# Swapping side chains on a flavodoxin minibinder

The target was flavodoxin from Bacillota, a small electron-transfer protein. The site lay mostly in its loops, and the binder was a helical miniprotein of 78 residues.

Target sequence: MVEIVYWSGTGNTEAMASVIEKAVKDEGKEVECVCFENTDADSVAAHDVIIMGCPAMGAEVLEETVVQPFFDELKGKLSGKKVGLFGSYGWGTGEWMENWVAAVKEAGAVFIDPAVIVNGAPEDITDCTALGKAAAALA

Starting binder sequence: QLSLKEELEIFMKEIKKAYNKMSEEDKKEFKSLMYRQGEAKEEMKKFMKKHGIDVEKFKYHFKKNAKPLYDHIMKLDQ

A model of the two together, with the target as the first chain:
């Protein structure tokens, strides 16, 4: 089973999550898609294949009230897990995602390369679909 | 010929001038849009156009100096 967990304010990252979830289902694999606010680190860490989503916030950081504290707890539980990352950005260079990828790798995860980022709304679904397919193959 | 830092400082002053003309509700919205960044790109474009903030200058300076620009805007009431 693939675990998708995401945070989204107004919907761009949520739309990405929906495409990824559909791609996993289309590959015939079980998938759970949940907001960070509706789960906990132990529940997420019970899965072998995890995909996390968060938009670029502020000056290229993770969402600070929910996502950052969640990930701080989760990263100690990621060794050996297969982890993919996604999110939307607006104005920056993708630095938040570069830092997040580095932190996931440092935690000992097997990173599902590449991270998927979209500038604004996810009009081209190719990269999100590919991430879901890659995750399903590892499940 | 102006340095990148001098150009940023001029733009920060332009933003402060626009900010000071905003209603209290629009000031809160501006800061909300600044924080939500990747979730609010199109909303922020519309907001900047409405308030006379140059979108292309914002893109330019945010890519080069996101943190100084972000911190300036978030501290405008101080």
């Amino acid at each position: 089973m693939v675990e998708i967990v995401y945070w989204s304010g107004t919907g761009n990252t949520e739309a990405m999550a929906s495409v990824i979830e559909k791609a996993v289902k289309d590959e015939g694999k079980e998938v759970e898609c949940v907001c960070f606010e509706n789960t906990d680190a132990d529940s997420v860490a019970a899965h072998d294949v995890i995909i996390m989503g968060c938009p670029a916030m502020g000056a290229e950081v993770l969402e600070e009230t929910v996502v950052q504290p969640f990930f701080d707890e989760l990263k100690g539980k990621l060794s050996g897990k297969k982890v993919g990352l996604f999110g939307s950005y607006g104005w920056g260079t993708g630095e938040w995602m570069e830092n997040w990828v580095a932190a996931v790798k440092e935690a000992g995860a097997v990173f599902i390369d590449p991270a998927v980022i979209v500038n604004g709304a996810p009009e081209d679904i190719t990269d999100c679909t590919a991430l879901g397919k890659a995750a399903a193959a590892l499940a | 010929q102006l340095s990148l830092k001098e150009e940023l400082e001029i733009f920060m002053k332009e933003i402060k001038k626009a900010y000071n003309k905003m209603s209290e509700e629009d000031k809160k919205e501006f800061k909300s849009l600044m924080y939500r960044q990747g979730e609010a790109k199109e909303e922020m474009k519309k907001f900047m156009k409405k308030h006379g903030i140059d979108v292309e200058k914002f893109k330019y300076h945010f890519k080069k100096n996101a943190k100084p620009l972000y911190d300036h805007i978030m501290k405008l009431d101080q």

On the target, the site included a loop around Thr10, the stretch from Pro55 to Glu64, the loop bearing Trp91, and nearby Asn119. Every structure and binding effect here was computed, not measured. Swapped residues always belong to the binder.

## Step 1

Arg36 to Asn, Phe58 to Met and Phe62 to Tyr came together. Arg36 had grazed target Thr10, Ala56 and Met57, and both phenylalanines had rested against target Trp91. After these swaps, the binder was predicted to hold on about as tightly as the starting design, which was kept. Met58 and Tyr62 still met Trp91, perhaps explaining the tolerance, and Tyr62 added a hydrogen bond to the backbone of target Gly58.

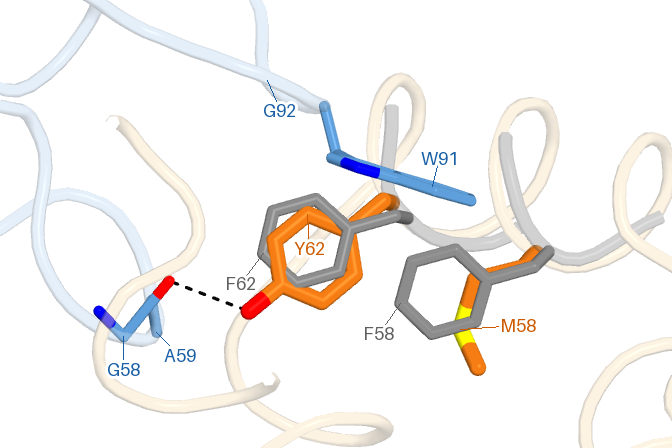
Phe62 to Tyr and Phe58 to Met near target Gly58, Trp91 and Gly92, with old side chains gray, new ones orange and target residues blue. Throughout, dashed lines are the polar contacts of just the one model drawn; the text follows the consensus of the predictions, so the two can differ.

## Step 2

The swaps were Tyr35 to Met, Lys41 to Ala and Lys63 to Glu. Tyr35 had hydrogen-bonded to the backbone of target Gly58 and Glu64, Lys41 had bonded to target Asn119, and Lys63 had touched target Thr93. The variant looked like a far worse binder in the prediction and could not be placed reliably. Lost side-chain hydrogen bonds may have contributed.

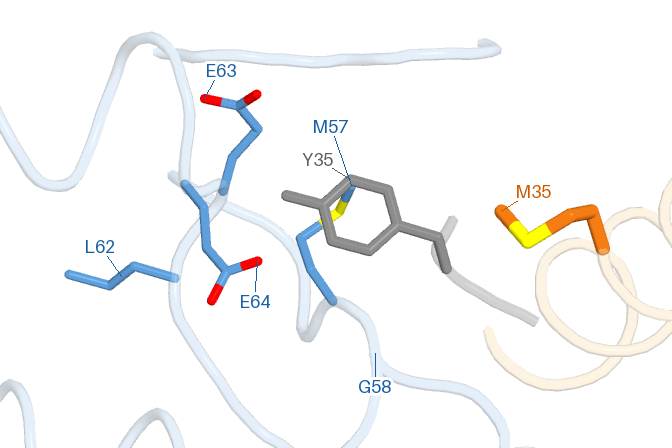
Tyr35 to Met, overlaid on the earlier pose, near target Met57, Gly58 and Glu64.

## Step 3

Lys41 to Asn, Met44 to Val and Met48 to Glu changed third-helix residues that had all touched target Trp91. Following these swaps, the binder was expected to bind less tightly. Asn41 still bonded to target Asn119, but Val44 and Glu48 made no lasting contact, so thinner cover over the tryptophan was a plausible cause.

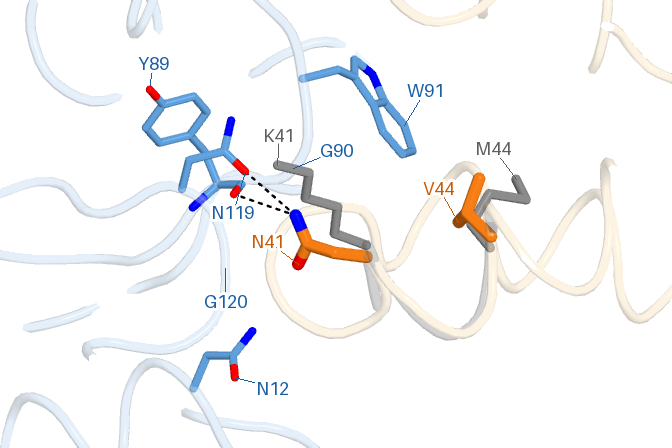
Lys41 to Asn and Met44 to Val near target Asn12, Trp91 and Asn119.

## Step 4

Glu39 to Ala joined Lys41 to Tyr and Phe62 to Tyr. Glu39 had hydrogen-bonded along target Ser8 to Thr13, while the other two had flanked target Trp91. As I read the prediction, this was a large loss for binding, with no dependable placement. Tyr62 had been tolerated in step 1, which pointed toward the loss of polar groups at 39 or 41.

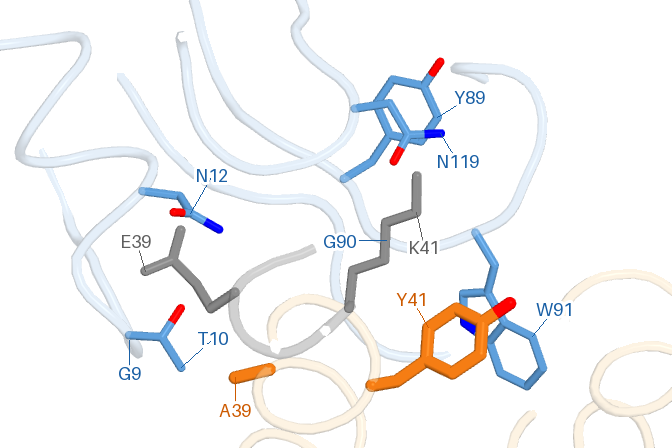
Glu39 to Ala and Lys41 to Tyr near target Thr10, Asn12, Trp91 and Asn119.

## Step 5

Lys41 to Leu was tried alone. The lysine had lain against target Gly90 and Trp91 and bonded to Asn119. After the swap, the binder was predicted to hold on far more loosely than the best design so far, and its position was uncertain. Leucine is branched and its side chain cannot hydrogen-bond, suggesting that hydrophobic bulk was not enough here.

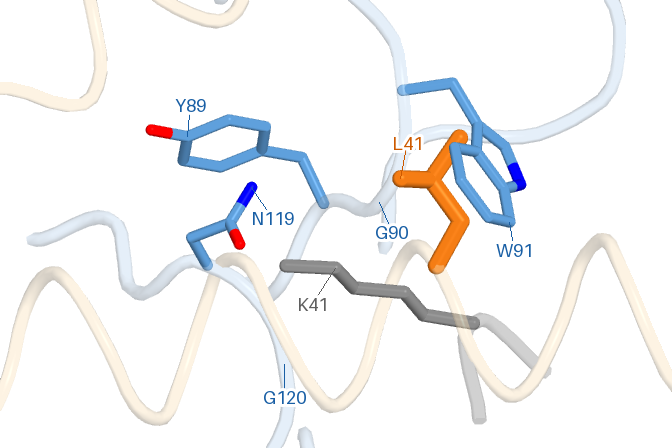
Lys41 to Leu, overlaid on the earlier pose, near target Gly90, Trp91 and Asn119.

## Step 6

Glu39 to Ala came with Phe62 to Glu and Tyr70 to Arg. The old residues had met the target's Thr10 loop, Trp91 and Ala59, respectively. The modelled variant looked like a far worse binder and found no trustworthy arrangement. Losing the glutamate's bonds or putting charges in place of aromatic rings could each have been responsible.

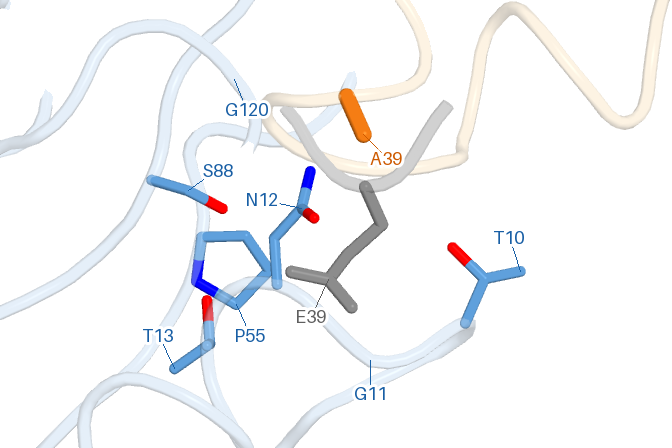
Glu39 to Ala, overlaid on the earlier pose, near target Thr10, Asn12, Thr13 and Ser88.

## Step 7

Glu29 to Lys changed a second-helix residue with no lasting target contact. Following the swap, the binder was expected to bind more tightly, and it became the best design so far. Lys29 made no lasting contact either, and small shifts at binder Gln37 and Glu39 did not explain the gain. The target is acidic, so long-range charge attraction was one possibility.

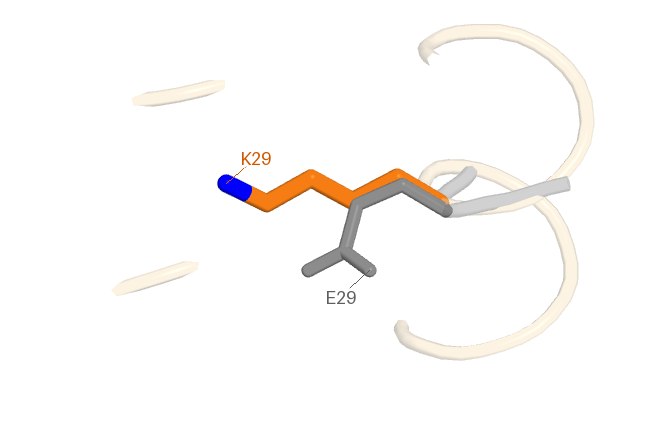
Glu29 to Lys, with no target residue close enough to be drawn.

## Step 8

Gln37 to Leu altered a loop residue that had hydrogen-bonded to target Glu60 and the backbone of Gly58, Gly90 and Trp91. To my eye, the computed result was a large loss for binding, without a credible docking position. The glutamine's amide had probably bridged the two target loops, which leucine could not do.

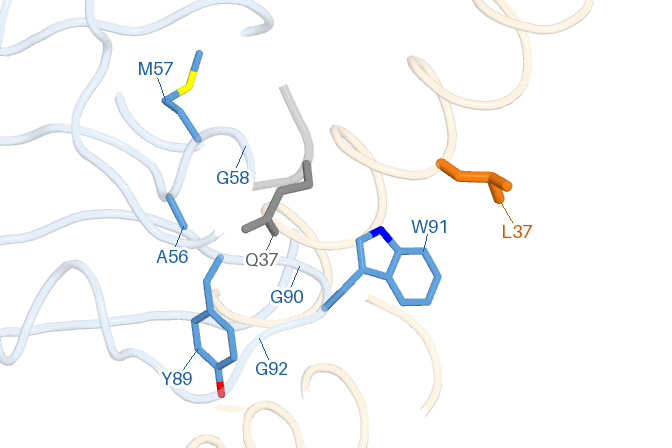
Gln37 to Leu, overlaid on the earlier pose, near target Gly58, Gly90 and Trp91.

## Step 9

Met48 to Leu replaced a side chain resting on target Trp91. After this swap, the modelled binder held on far more loosely than the best design so far. Leu48 lost that contact, and binder Tyr35, Gln37 and Gly38 lost hydrogen bonds. Methionine's longer, flexible chain probably reached the ring where leucine could not.

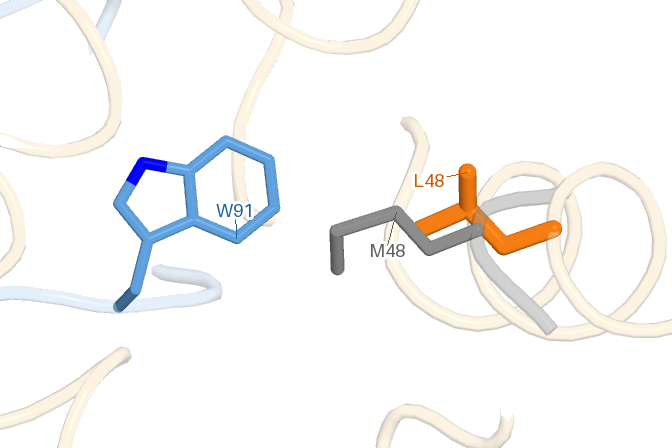
Met48 to Leu near target Trp91.

## Step 10

The swaps were Ala40 to Asn, Phe58 to Val and Lys75 to Asn. Only Phe58 had steadily touched the target, at Trp91. The variant looked like a far worse binder in the prediction. Val58 still reached Trp91, while the binder loop's bonds rearranged. A smaller side chain may have supported the tryptophan poorly, but the contacts left the cause unclear.

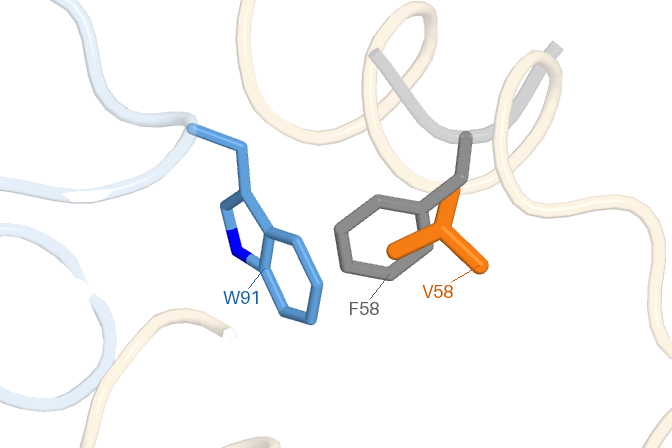
Phe58 to Val near target Trp91.

## Step 11

Arg36 to Asn, Met44 to Ser and Lys75 to Asn were combined. Arg36 had brushed target Thr10 and Met57, Met44 had touched target Trp91, and Lys75 had no lasting contact. Following these swaps, tighter binding was expected, and all three were carried forward. Ser44 still met Trp91, and binder Glu39 regained a bond to the backbone of target Gly11. No single swap could be credited.

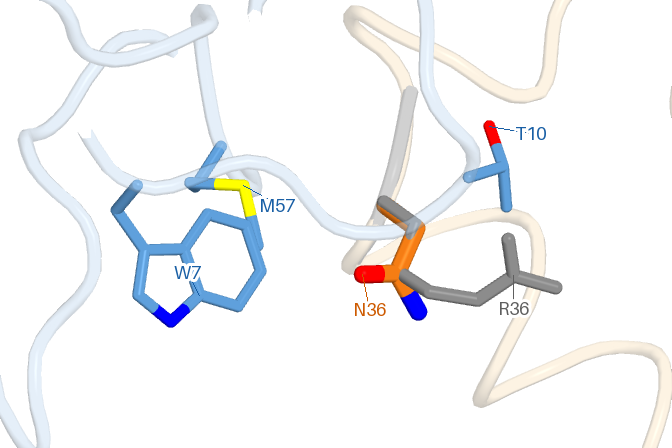
Arg36 to Asn near target Trp7, Thr10 and Met57.

## Step 12

Glu24 to Pro, Ala40 to Asn and Lys41 to Glu came next. Glu24 had lacked steady contact, Ala40 had grazed target Thr10, and Lys41 had bonded to target Asn119. As I saw it, this was a predicted loss for binding. Glu41 still touched target Gly90 and Trp91 but lacked the Asn119 bond. That, the charge reversal or a proline in the helix could have mattered.

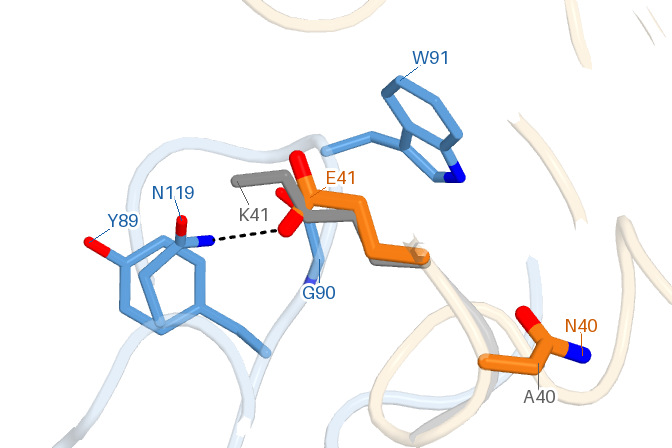
Lys41 to Glu and Ala40 to Asn near target Gly90, Trp91 and Asn119.

## Step 13

The swaps were Tyr35 to Phe, Phe58 to Leu and Lys67 to Met. Tyr35 had bonded to target Glu64, Phe58 had touched target Trp91, and Lys67 had skimmed target Ala59. Afterward, the binder was predicted to hold on far more loosely, with no reliable placement. The missing tyrosine hydroxyl and the missing ring at 58 were both suspects.

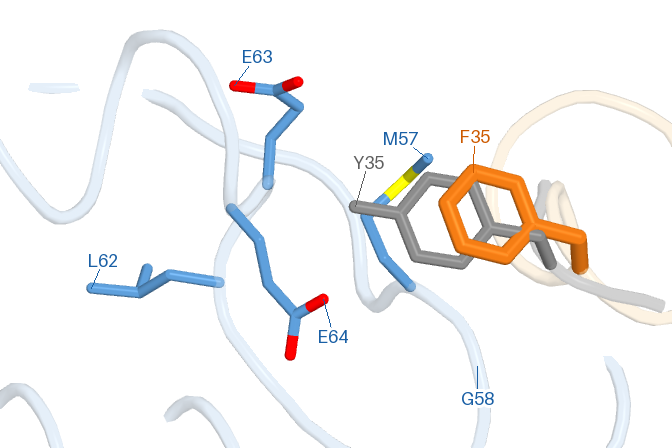
Tyr35 to Phe near target Met57, Gly58 and Glu64.

## Step 14

Tyr35 to Trp, Glu39 to Asp and Lys67 to Leu changed residues that had met target Glu64, the Thr10 loop and Ala59, respectively. The computed variant looked like a far worse binder. Asp39 kept most of the loop bonds and Leu67 settled against Ala59, but Trp35 made no bond to Glu64, a possible reason for the drop.

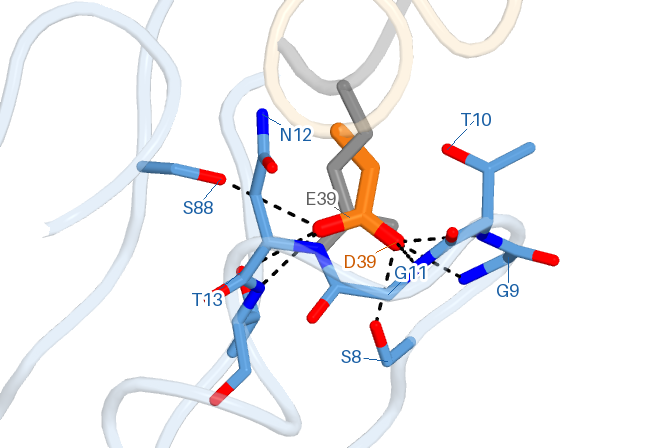
Glu39 to Asp near target Ser8 through Thr13 and Ser88.

## Step 15

Glu39 to Ser shortened the side chain that had bonded along target Ser8 to Thr13. Following the swap, the binder was expected to bind less tightly than the best design so far. Ser39 bonded only to target Thr10 and, through its backbone, Asn12, while binder Gly38 lost its bonds to target Ala56 and Ser88. Serine was probably too short to fill the pocket.

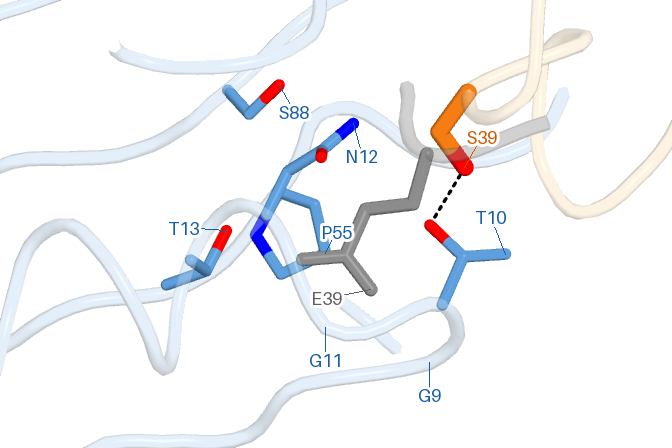
Glu39 to Ser near target Thr10, Asn12, Thr13 and Ser88.

## Step 16

The swaps were Met34 to Val, Glu39 to Gln and Lys41 to Gln. Met34 had brushed target Gly58, Glu39 had bonded along the target's Thr10 loop, and Lys41 had bonded to target Asn119. The way I saw it, this was a predicted gain for binding, and all three were kept.

Val34 and neighboring Leu33 now touched target Trp91. Gln39 gave up most of the loop bonds but bonded to target Ser88 and the Ala56 backbone and lay against Tyr89 and Gly90. Gln41 retained the Asn119 bond. Long, neutral amides seemed to suit these polar spots, though no swap was isolated.

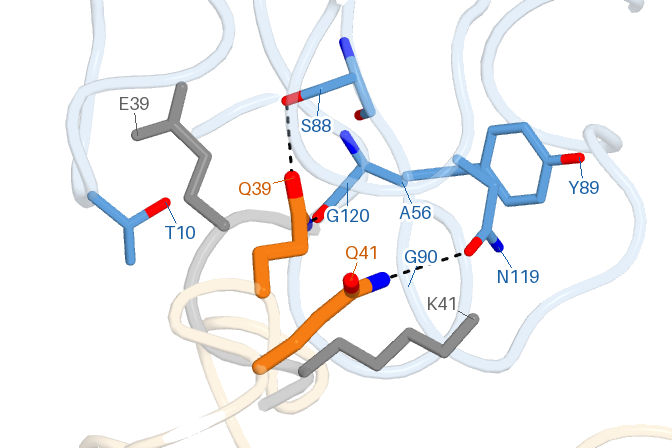
Glu39 to Gln and Lys41 to Gln near target Ala56, Ser88, Tyr89 and Asn119.

## Step 17

Phe58 to Ala, Lys59 to Phe and Phe62 to Trp changed fourth-helix residues that had all touched target Trp91. After these swaps, the binder was predicted to hold on far more loosely. Phe59 and Trp62 met the tryptophan, but Ala58 did not. Larger rings nearby apparently could not make up for the gap, or fitted poorly themselves.

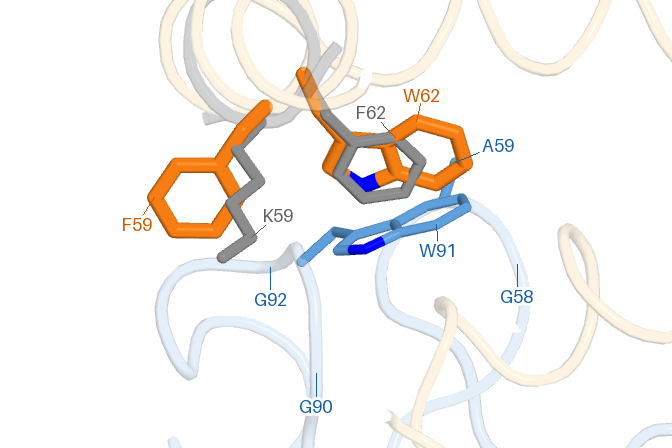
Phe62 to Trp and Lys59 to Phe near target Gly58, Trp91 and Gly92.

## What this target wants from a binder

The best design overall came from step 16 and carried Glu29 to Lys, Met34 to Val, Arg36 to Asn, Glu39 to Gln, Lys41 to Gln, Met44 to Ser and Lys75 to Asn. It was predicted to bind far better than the start, with a confidently modelled interface.

Final binder sequence: QLSLKEELEIFMKEIKKAYNKMSEEDKKKFKSLVYNQGQAQEESKKFMKKHGIDVEKFKYHFKKNAKPLYDHIMNLDQ

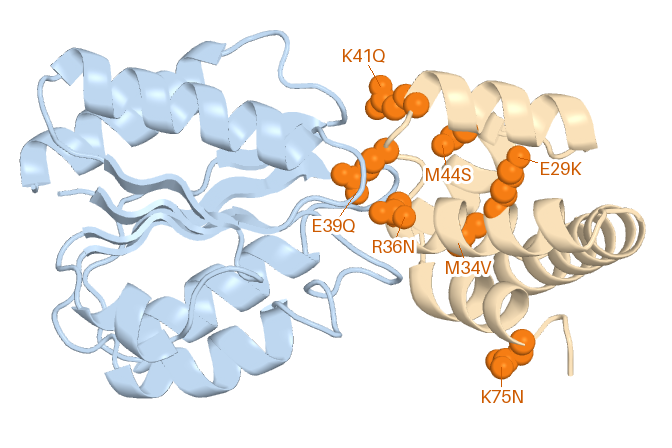
The final complex, with the target pale blue, the binder pale orange and side chains that differ from the start as orange spheres.

The predictions favored a largely hydrophobic cradle for target Trp91, formed by binder Leu33, Val34, Met48, Phe58, Lys59 and Phe62. Position 48 favored methionine's reach. Variants with Val, Leu or Ala at 58 fared badly, though always alongside other swaps, while one with Met was tolerated.

They also favored polar side chains beside that cradle: Gln37 to bridge the target's loops, a long one such as Gln or Glu at 39, and Gln or Lys at 41 to reach target Asn119. Binder Tyr35, bonded to target Glu64, was never replaced without a predicted loss, although never changed alone. Away from the interface, Lys was preferred to Glu at 29.

The changes the predictions most clearly argued against were leucine at 37, 41 or 48, and shortening 39 to serine.